# Substitutions in a minibinder against a GIY-YIG domain

The site posed a problem of mixed chemistry: a strand bearing aromatic side chains, a loop with an isoleucine among glutamates, and a helix carrying both charges. A binder had to cover the nonpolar patches while leaving polar groups with either water or a partner. The target was a GIY-YIG domain-containing protein from Phocaeicola, and the starting design was a 68-residue minibinder.

Target sequence: MDELKFIRQGYFTFEIEDSLSEKTKAIPNGYGVYRIYANSIEGELLYIGKGGTVHTNGSFDKQPLKERLKNKQENMRREKFFIKKMNEDKQLKALYIEWFIIDEKLFLPAYYEAALIQDYYSKHSKLPKWNKKY

Starting binder: MTDEERDREALREARAALRAFLHANGLEEMLDPKEGVKEIEIPGPVARELDRLKDEVRRRLERLRRRQ

This is the structural model for those sequences.
């Protein structure tokens, strides 16, 4: 995973009492990828995801990365999913989430997501714990 | 030294290297974000090295988990 380039990037921590809606407000509008770690930047990588779907005519859907982060995972709102996971695991006290905006004129979010997934798979021979399939 | 002790030492060393790198580059807040979302600009070479250091921590965590 050598030359993935991002035009903007950042991070935040999510804890049980946080609002995911409030935490994601400051993320720029745009498309890209995100990674979720257990507790801190030093923790286990739990999930790799993307925001942005391209239609046949080349246009992007109307749901930027910040909105995709709040969307459903495993048939529930993502905030609810996060809280469920933290309640199930006493050692999981927070999530460290990093986000990356790509140059949508040059690259698809799915290309970047696949590159990140491939890199993880090459190193671990499996997917991140919360990526149930890919 | 046992294999488990060796693996725990390797994990400690990987974490120390990551922390030292963050401090050297003025990025130590990433270890304990205080509030809200932080947008940052990280030069390409620094970002690549940061990713390598994070990967090493993950590698050492996985080895330790496999022993349990």
């Amino acid at each position: 995973m050598d030359e993935l380039k991002f035009i903007r990037q950042g991070y935040f921590t999510f804890e049980i009492e946080d609002s995911l809606s409030e935490k994601t407000k400051a993320i720029p509008n745009g498309y890209g990828v995100y990674r979720i770690y257990a507790n801190s930047i030093e923790g286990e990588l739990l999930y790799i995801g993307k925001g942005g779907t391209v239609h046949t005519n080349g246009s992007f859907d109307k749901q930027p990365l910040k909105e995709r982060l709040k969307n459903k995972q495993e048939n529930m709102r993502r905030e609810k999913f996060f809280i469920k996971k933290m309640n199930e695991d006493k050692q999981l006290k927070a999530l460290y989430i990093e986000w990356f905006i790509i140059d949508e004129k040059l690259f698809l979010p799915a290309y970047y997501e696949a590159a990140l997934i491939q890199d993880y798979y090459s190193k671990h021979s499996k997917l991140p714990k919360w990526n149930k399939k890919y | 030294m046992t294999d488990e002790e060796r693996d725990r030492e390797a994990l400690r060393e990987a974490r120390a290297a990551l922390r030292a790198f963050l401090h050297a580059n003025g990025l130590e807040e990433m270890l304990d974000p205080k509030e809200g979302v932080k947008e940052i600009e990280i030069p390409g070479p620094v970002a690549r090295e940061l990713d390598r250091l994070k990967d090493e921590v993950r590698r050492r965590l996985e080895r330790l988990r496999r022993r349990q």

All structures and binding outcomes here are computed predictions, with no affinity measurements behind them. A script chose the substitutions, and each variant was built from and compared with the best design so far, called the reference. Substitutions always refer to the binder.

## 1. D51->E/K54->L/E62->D

In binder helix 3, D51 and E62 formed salt bridges with target R35 and K126, respectively. Binder K54 touched target I41, hydrogen-bonded to Y37 and paired with E98, but lay near the positive R35. Against the target, the variant was predicted to perform better than the starting design, and it became the reference.

E51 kept its salt bridge, D62 had no stable partner, and L54 rested against target I41 and E42. Leucine may have covered this loop without repelling R35, although the three substitutions were not separated here.

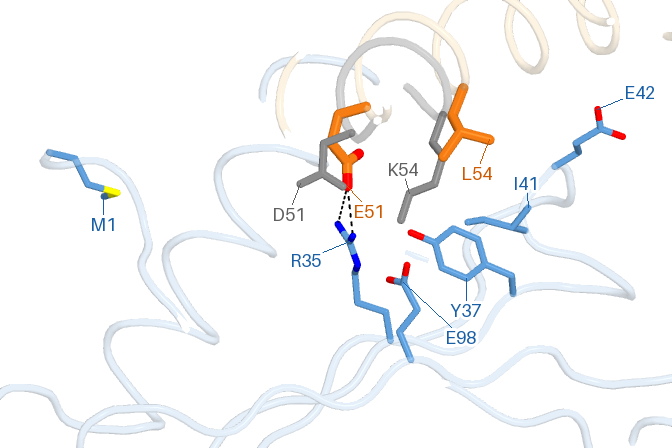
K54->L and D51->E near target R35, Y37, I41, E42 and E98, with old side chains gray, new ones orange and target residues blue. Here and below, any dashes link polar atoms that lie close in one sampled model; the text goes by what most predictions agree on, which may be fewer bonds.

## 2. L50->K

L50, in binder helix 3, had no lasting contact with the target. Built from the reference, the L50->K variant was modelled as the stronger binder and was carried forward.

K50 lay near target R35, and binder E51 now lay near target E98. Both are like-charge pairings, so these contacts did not explain the gain.

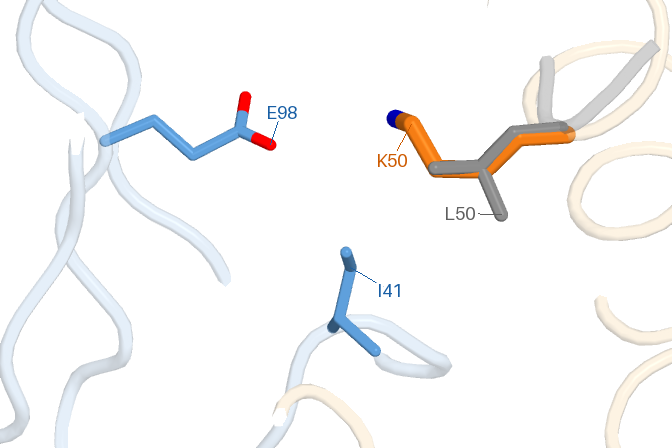
L50->K with target I41 and E98.

## 3. M30->L/D55->Q/R58->F

M30 in binder helix 2 leaned on target Y11. In helix 3, D55 paired with target K123, while R58 touched target Y37 and hydrogen-bonded to the backbone of I41 and G43. The computed verdict was greatly reduced binding, and the reference stayed.

L30 touched target Y11 and I41, Q55 hydrogen-bonded to target D119, and F58 lay against target Y37 and L45. A phenyl ring cannot replace arginine's hydrogen bonds, a plausible cost alongside the lost salt bridge.

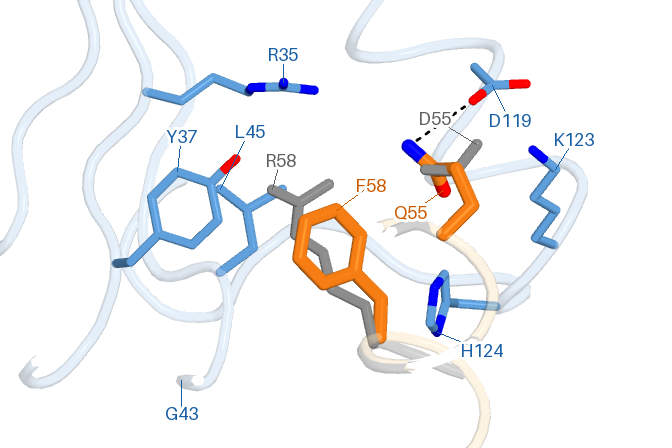
R58->F and D55->Q near target Y37, L45, D119 and K123, with the earlier binder overlaid on the new pose.

## 4. L54->R

Binder L54 covered target I41 and E42. Against the target, the L54->R variant was predicted to perform far worse than the reference.

R54 gained a salt bridge with target E98 and a hydrogen bond to the I41 backbone, but approached target R35. Binder I42, V57 and R58 each lost a contact. Like the original lysine, arginine probably paid for holding a positive charge in a sheltered spot beside another.

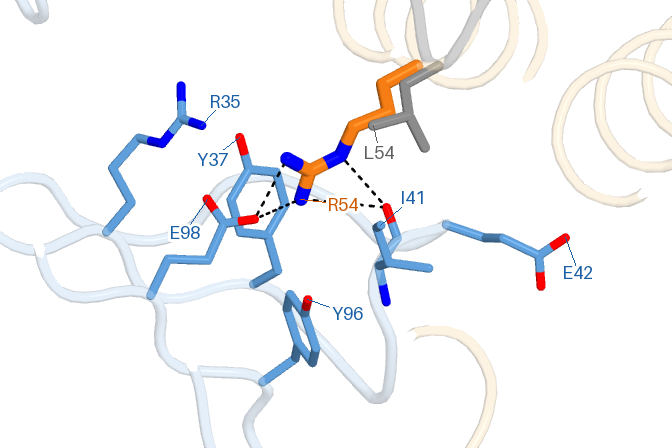
L54->R among target R35, Y37, I41, E42 and E98.

## 5. P33->G/R58->Q

P33, in a binder loop, touched target Y11, T13 and Y96. Binder R58 contacted target Y37 and the backbone of I41 and G43. Made from the reference, this variant was the stronger binder in the prediction and replaced it.

G33 formed a backbone-to-backbone hydrogen bond with target T13. Q58 hydrogen-bonded to the backbone of target G43 and L45 and lay against E44 and L45. Glycine offers flexibility and the amide hydrogen that proline lacks, while glutamine can both donate and accept hydrogen bonds. Either or both could have helped.

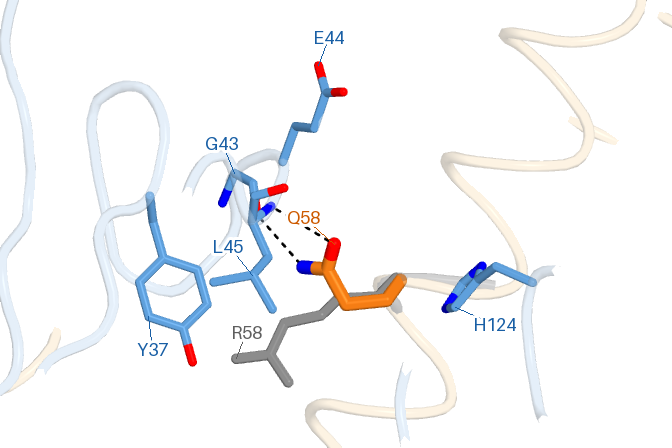
R58->Q near target Y37, G43, E44 and L45, with the earlier binder overlaid on the new pose.

## 6. I40->S

I40, in the binder strand, shared a backbone hydrogen bond with target Q9 and nestled against Q9 and Y11. The predicted verdict on I40->S was sharply reduced binding.

S40 held no persistent contact, the binder shifted, and the hydrogen bonds from binder G33 to target T13 disappeared. Isoleucine favors strand geometry and can shield backbone hydrogen bonds from water, so it probably anchored this segment.

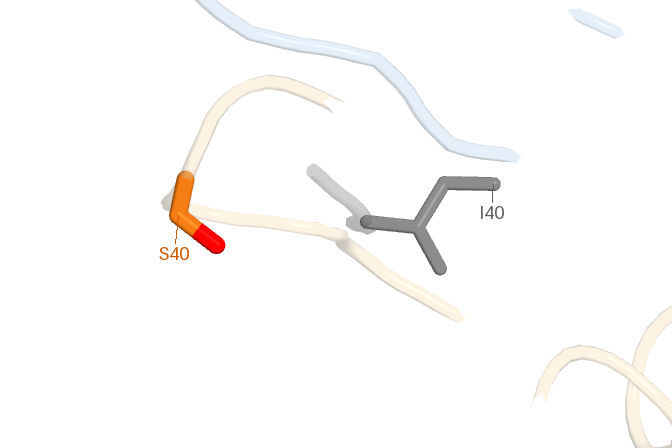
I40->S, with the earlier binder overlaid on the new pose.

## 7. E51->D

Binder E51 touched target M1 and paired with R35, close to the negative E98. Against the target, the E51->D variant performed worse than the reference in the calculation.

D51 retained the salt bridge but no longer reached target M1, and binder R48 lost contact with target D2. Since the charge was unchanged, glutamate's extra reach probably mattered. This reversal suggested that D51->E had contributed in variant 1.

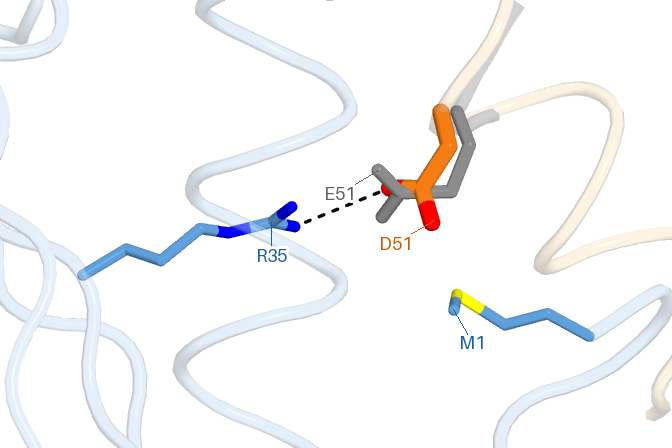
E51->D with target M1 and R35.

## 8. K38->A/E51->Q

K38, in the binder strand, lay against target Y11 and paired with its backbone. Binder E51 contacted target M1 and R35. Derived from the reference, the variant was expected to be the weaker binder.

A38 paired with target Q9 instead, suggesting that the strand had slipped in register. Q51 held target R35 through a hydrogen bond in place of the salt bridge. Either change could have accounted for the loss.

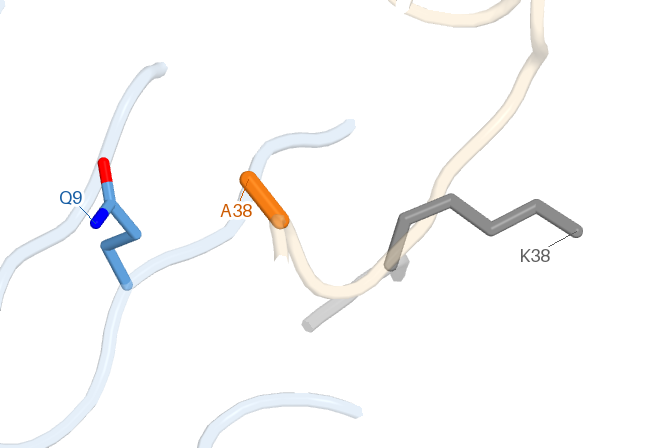
K38->A beside target Q9, with the earlier binder overlaid on the new pose.

## 9. K34->D/V37->L/R66->E

In the binder loop, K34 touched target T13 and paired with E15, while V37 sat among target F12, K23, A26, I27 and W99. R66 in binder helix 3 hydrogen-bonded to the backbone of target H124. The modelled verdict was greatly reduced binding.

D34 only grazed target T13, L37 scarcely reached target Y11, and E66 had no stable partner. Leucine may have fitted the valine pocket poorly, and aspartate may have been repelled by target E15, but neither effect was isolated.

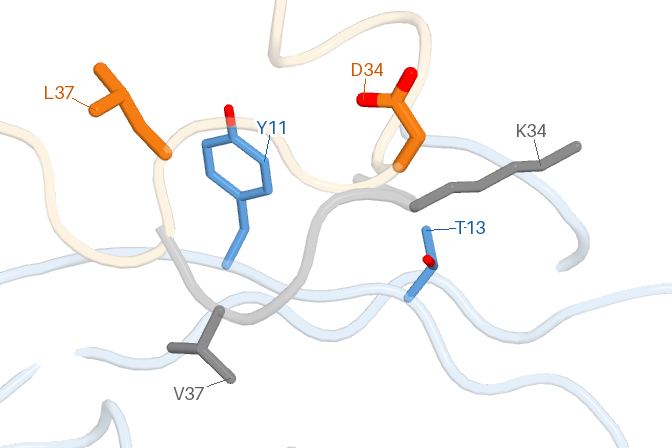
V37->L and K34->D near target Y11 and T13, with the earlier binder overlaid on the new pose.

## 10. E39->P/L54->H

E39, in the binder strand, paired with target R8 and touched W99. Binder L54 covered target I41. Against the target, the variant was predicted to fare much worse than the reference.

P39 touched target R8, P28 and W99 without a salt bridge, and H54 still met target I41. Proline may also have strained the strand, while histidine put a more polar group where leucine had been favored.

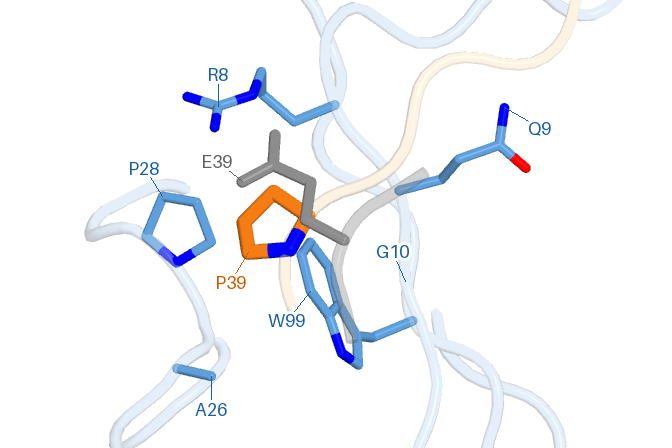
E39->P near target R8, P28 and W99.

## 11. R15->G/K34->L/L54->N

R15 in binder helix 1 hydrogen-bonded to the backbone of target E42. Binder K34 contacted target T13 and E15, and L54 met target I41. Built from the reference, the variant was computed to be a far weaker binder.

No reliable placement emerged, so new contacts could not be read. Glycine might have loosened helix 1, and the other substitutions removed a charge partner and nonpolar cover.

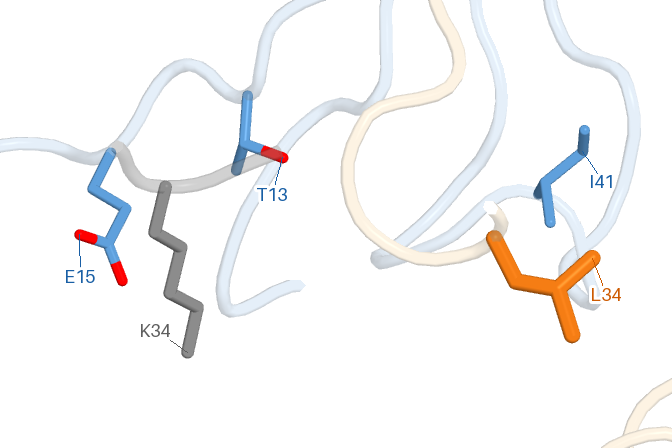
K34->L with target T13, E15 and I41, the variant overlaid on the reference pose.

## 12. L61->R

L61, in binder helix 3, rested on target G43 and E44. The predicted verdict on L61->R was reduced binding.

R61 kept those contacts and hydrogen-bonded to the backbone of target E42. Binder R15 lost its own bond to that backbone and formed a salt bridge with E42 instead. The arginines may have competed, so the new hydrogen bond merely replaced an existing one.

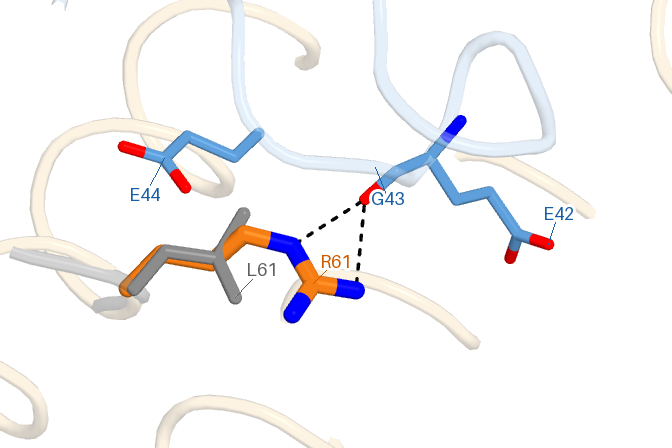
L61->R beside target E42, G43 and E44.

## 13. K34->R/E51->Y/R65->M

Binder K34, E51 and R65, the last near the end of helix 3, formed salt bridges with target E15, R35 and E44, respectively. Against the target, the variant was modelled as performing far worse than the reference.

Its position was too uncertain to assign contacts. Removing charge partners for target R35 and E44 was a plausible cause, as was the bulk of tyrosine.

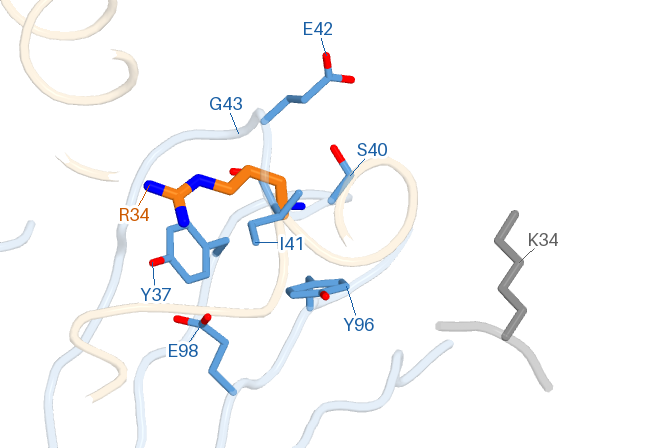
K34->R with target Y37, I41, E42, Y96 and E98, the variant overlaid on the reference pose.

## 14. D55->R/Q58->F

Binder D55 paired with target K123 near D119, and Q58 bonded to the backbone of target G43 and L45. Made from the reference, this variant was predicted to be much the weaker binder.

The calculation gave no dependable complex. Arginine could have repelled target K123. As in variant 3, phenylalanine at 58 came with the loss of aspartate at 55, so their costs could not be separated.

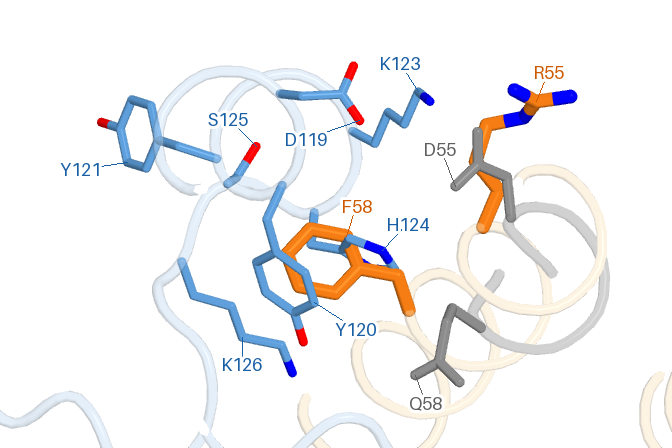
Q58->F and D55->R near target D119, K123, H124 and K126, the variant overlaid on the reference pose.

## 15. L31->I/E39->R/R66->K

L31 in binder helix 2 touched target E42, E39 paired with target R8, and R66 bonded to the backbone of target H124. The computed verdict was severely reduced binding.

No trustworthy arrangement was found. The charge reversal facing target R8 was the most obvious suspect, although the two conservative substitutions could also have contributed.

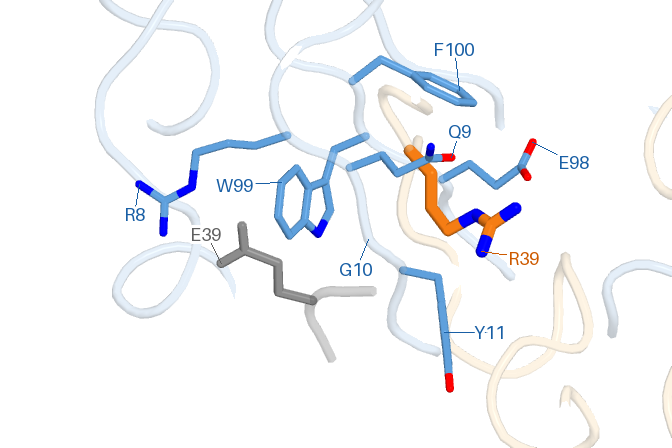
E39->R near target R8, Q9, Y11 and W99, the variant overlaid on the reference pose.

## 16. M30->Y/I42->Q

Binder M30 touched target Y11 and hydrogen-bonded through its backbone to Y96. I42, in the loop after the binder strand, lay against target Q9. Against the target, the variant was predicted to perform far worse than the reference.

Y30 preserved methionine's contacts, and Q42 hydrogen-bonded to target Q9. However, binder I40 no longer rested against Q9, and K34 drew away from target T13 and E15. The added hydrogen bond may not have repaid the looser fit.

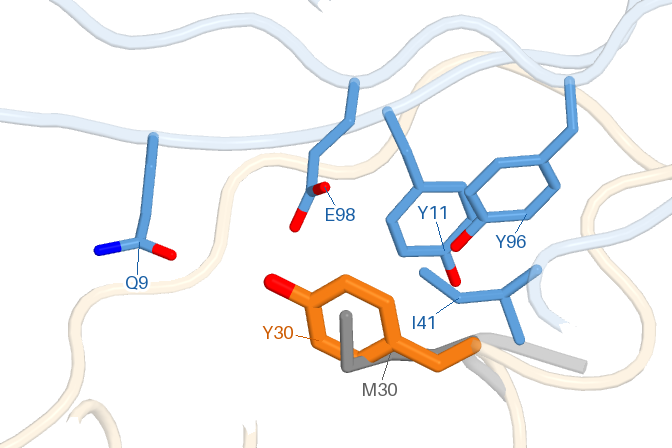
M30->Y near target Q9, Y11, I41 and Y96.

## 17. M30->F/L31->R/L61->R

Binder M30 contacted target Y11 and Y96, L31 met target E42, and L61 covered target G43 and E44. Derived from the reference, the variant was a much weaker binder in the model.

F30 stayed on target Y11, which R31 only brushed. R61 again took over the bond from binder R15 to the target E42 backbone, and G33 lost its pairing with target T13. The decline exceeded that of L61->R alone, suggesting an added cost from the helix 2 substitutions.

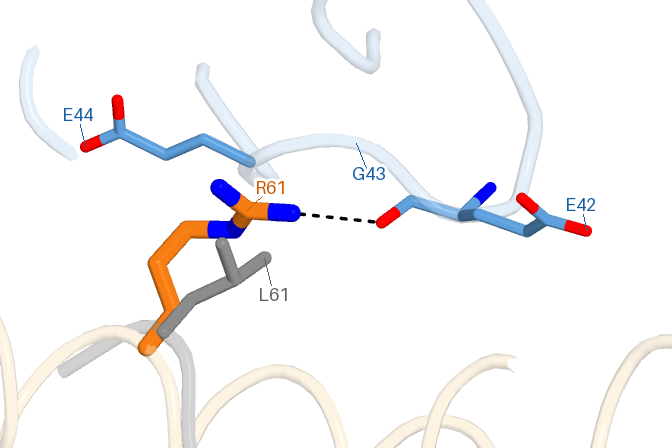
L61->R with target E42, G43 and E44.

## 18. L31->M/K34->E

Binder L31 touched target E42, while K34 lay against target T13 and paired with E15. The predicted verdict was reduced binding.

M31 reached both target I41 and E42, but E34 found no lasting partner, and binder G33 lost its backbone pairing with target T13. That pairing had also vanished with aspartate at 34, consistent with target E15 pushing an acidic loop away.

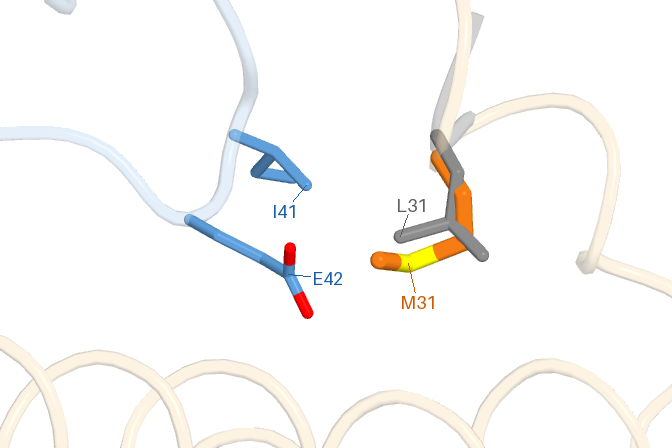
L31->M beside target I41 and E42.

## 19. R19->H/M30->Y/R59->L

R19 in binder helix 1 formed a salt bridge with target E42, M30 contacted target Y11 and Y96, and R59 in helix 3 skimmed target H124. Against the target, the variant was computed to perform worse than the reference.

Y30 added contacts with target I41 and E98, and L59 settled against target K123 and H124. However, H19 hardly reached target E42, and binder K34 lost target T13 and E15. The lost salt bridges may have outweighed the added surface.

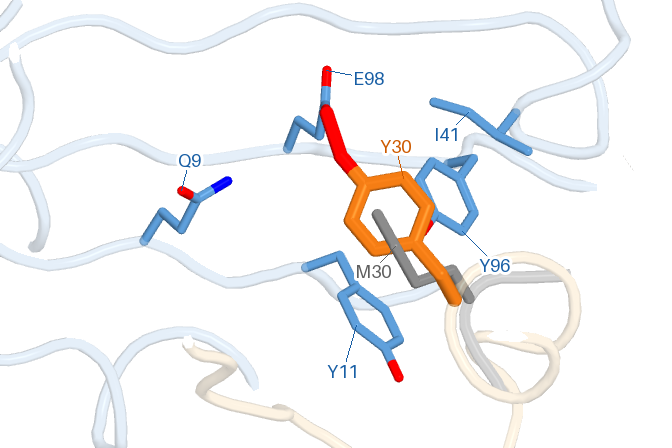
M30->Y near target Y11, I41, Y96 and E98.

## The resulting design and what the target wants

Variant 5 was the best design overall and was predicted to bind far better than the start. It carried P33->G/L50->K/D51->E/K54->L/R58->Q/E62->D, accumulated from variants 1, 2 and 5.

Final binder: MTDEERDREALREARAALRAFLHANGLEEMLDGKEGVKEIEIPGPVAREKERLLDEVQRRLDRLRRRQ

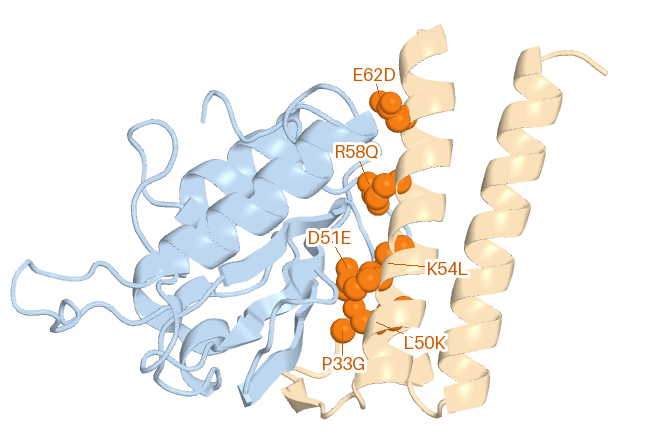
The whole final complex, with the target pale blue, the binder pale orange and side chains that differ from the start as orange spheres.

In this model, binder K50 paired with target E98 and D62 with target K126. Neither salt bridge had appeared when those residues were introduced.

Along target Q9 to T13, the predictions favored backbone pairing through binder G33, K38 and I40. The branched, nonpolar side chain at 40 had direct support from a single substitution. Combined substitutions also pointed to a compact valine at 37 near target F12 and W99, an acid at 39 facing target R8, and lysine at 34 facing target E15.

Around target I41 to L45, the predictions favored leucines at binder 54 and 61, with glutamine at 58 bonding to the loop backbone. Charged residues lined the edges: binder R15 and R19 at target E42, K50 at target E98, the longer acid E51 at target R35, and D55 at target K123.

The predictions disfavored serine at binder 40 and arginine at 54 or 61. Less directly, they argued against acids at 34, aromatic rings at 30 or 58, and removing the acids at 39 or 55. New contacts were generally a poor trade when they disturbed the strand pairing or placed charge where a leucine had covered the target.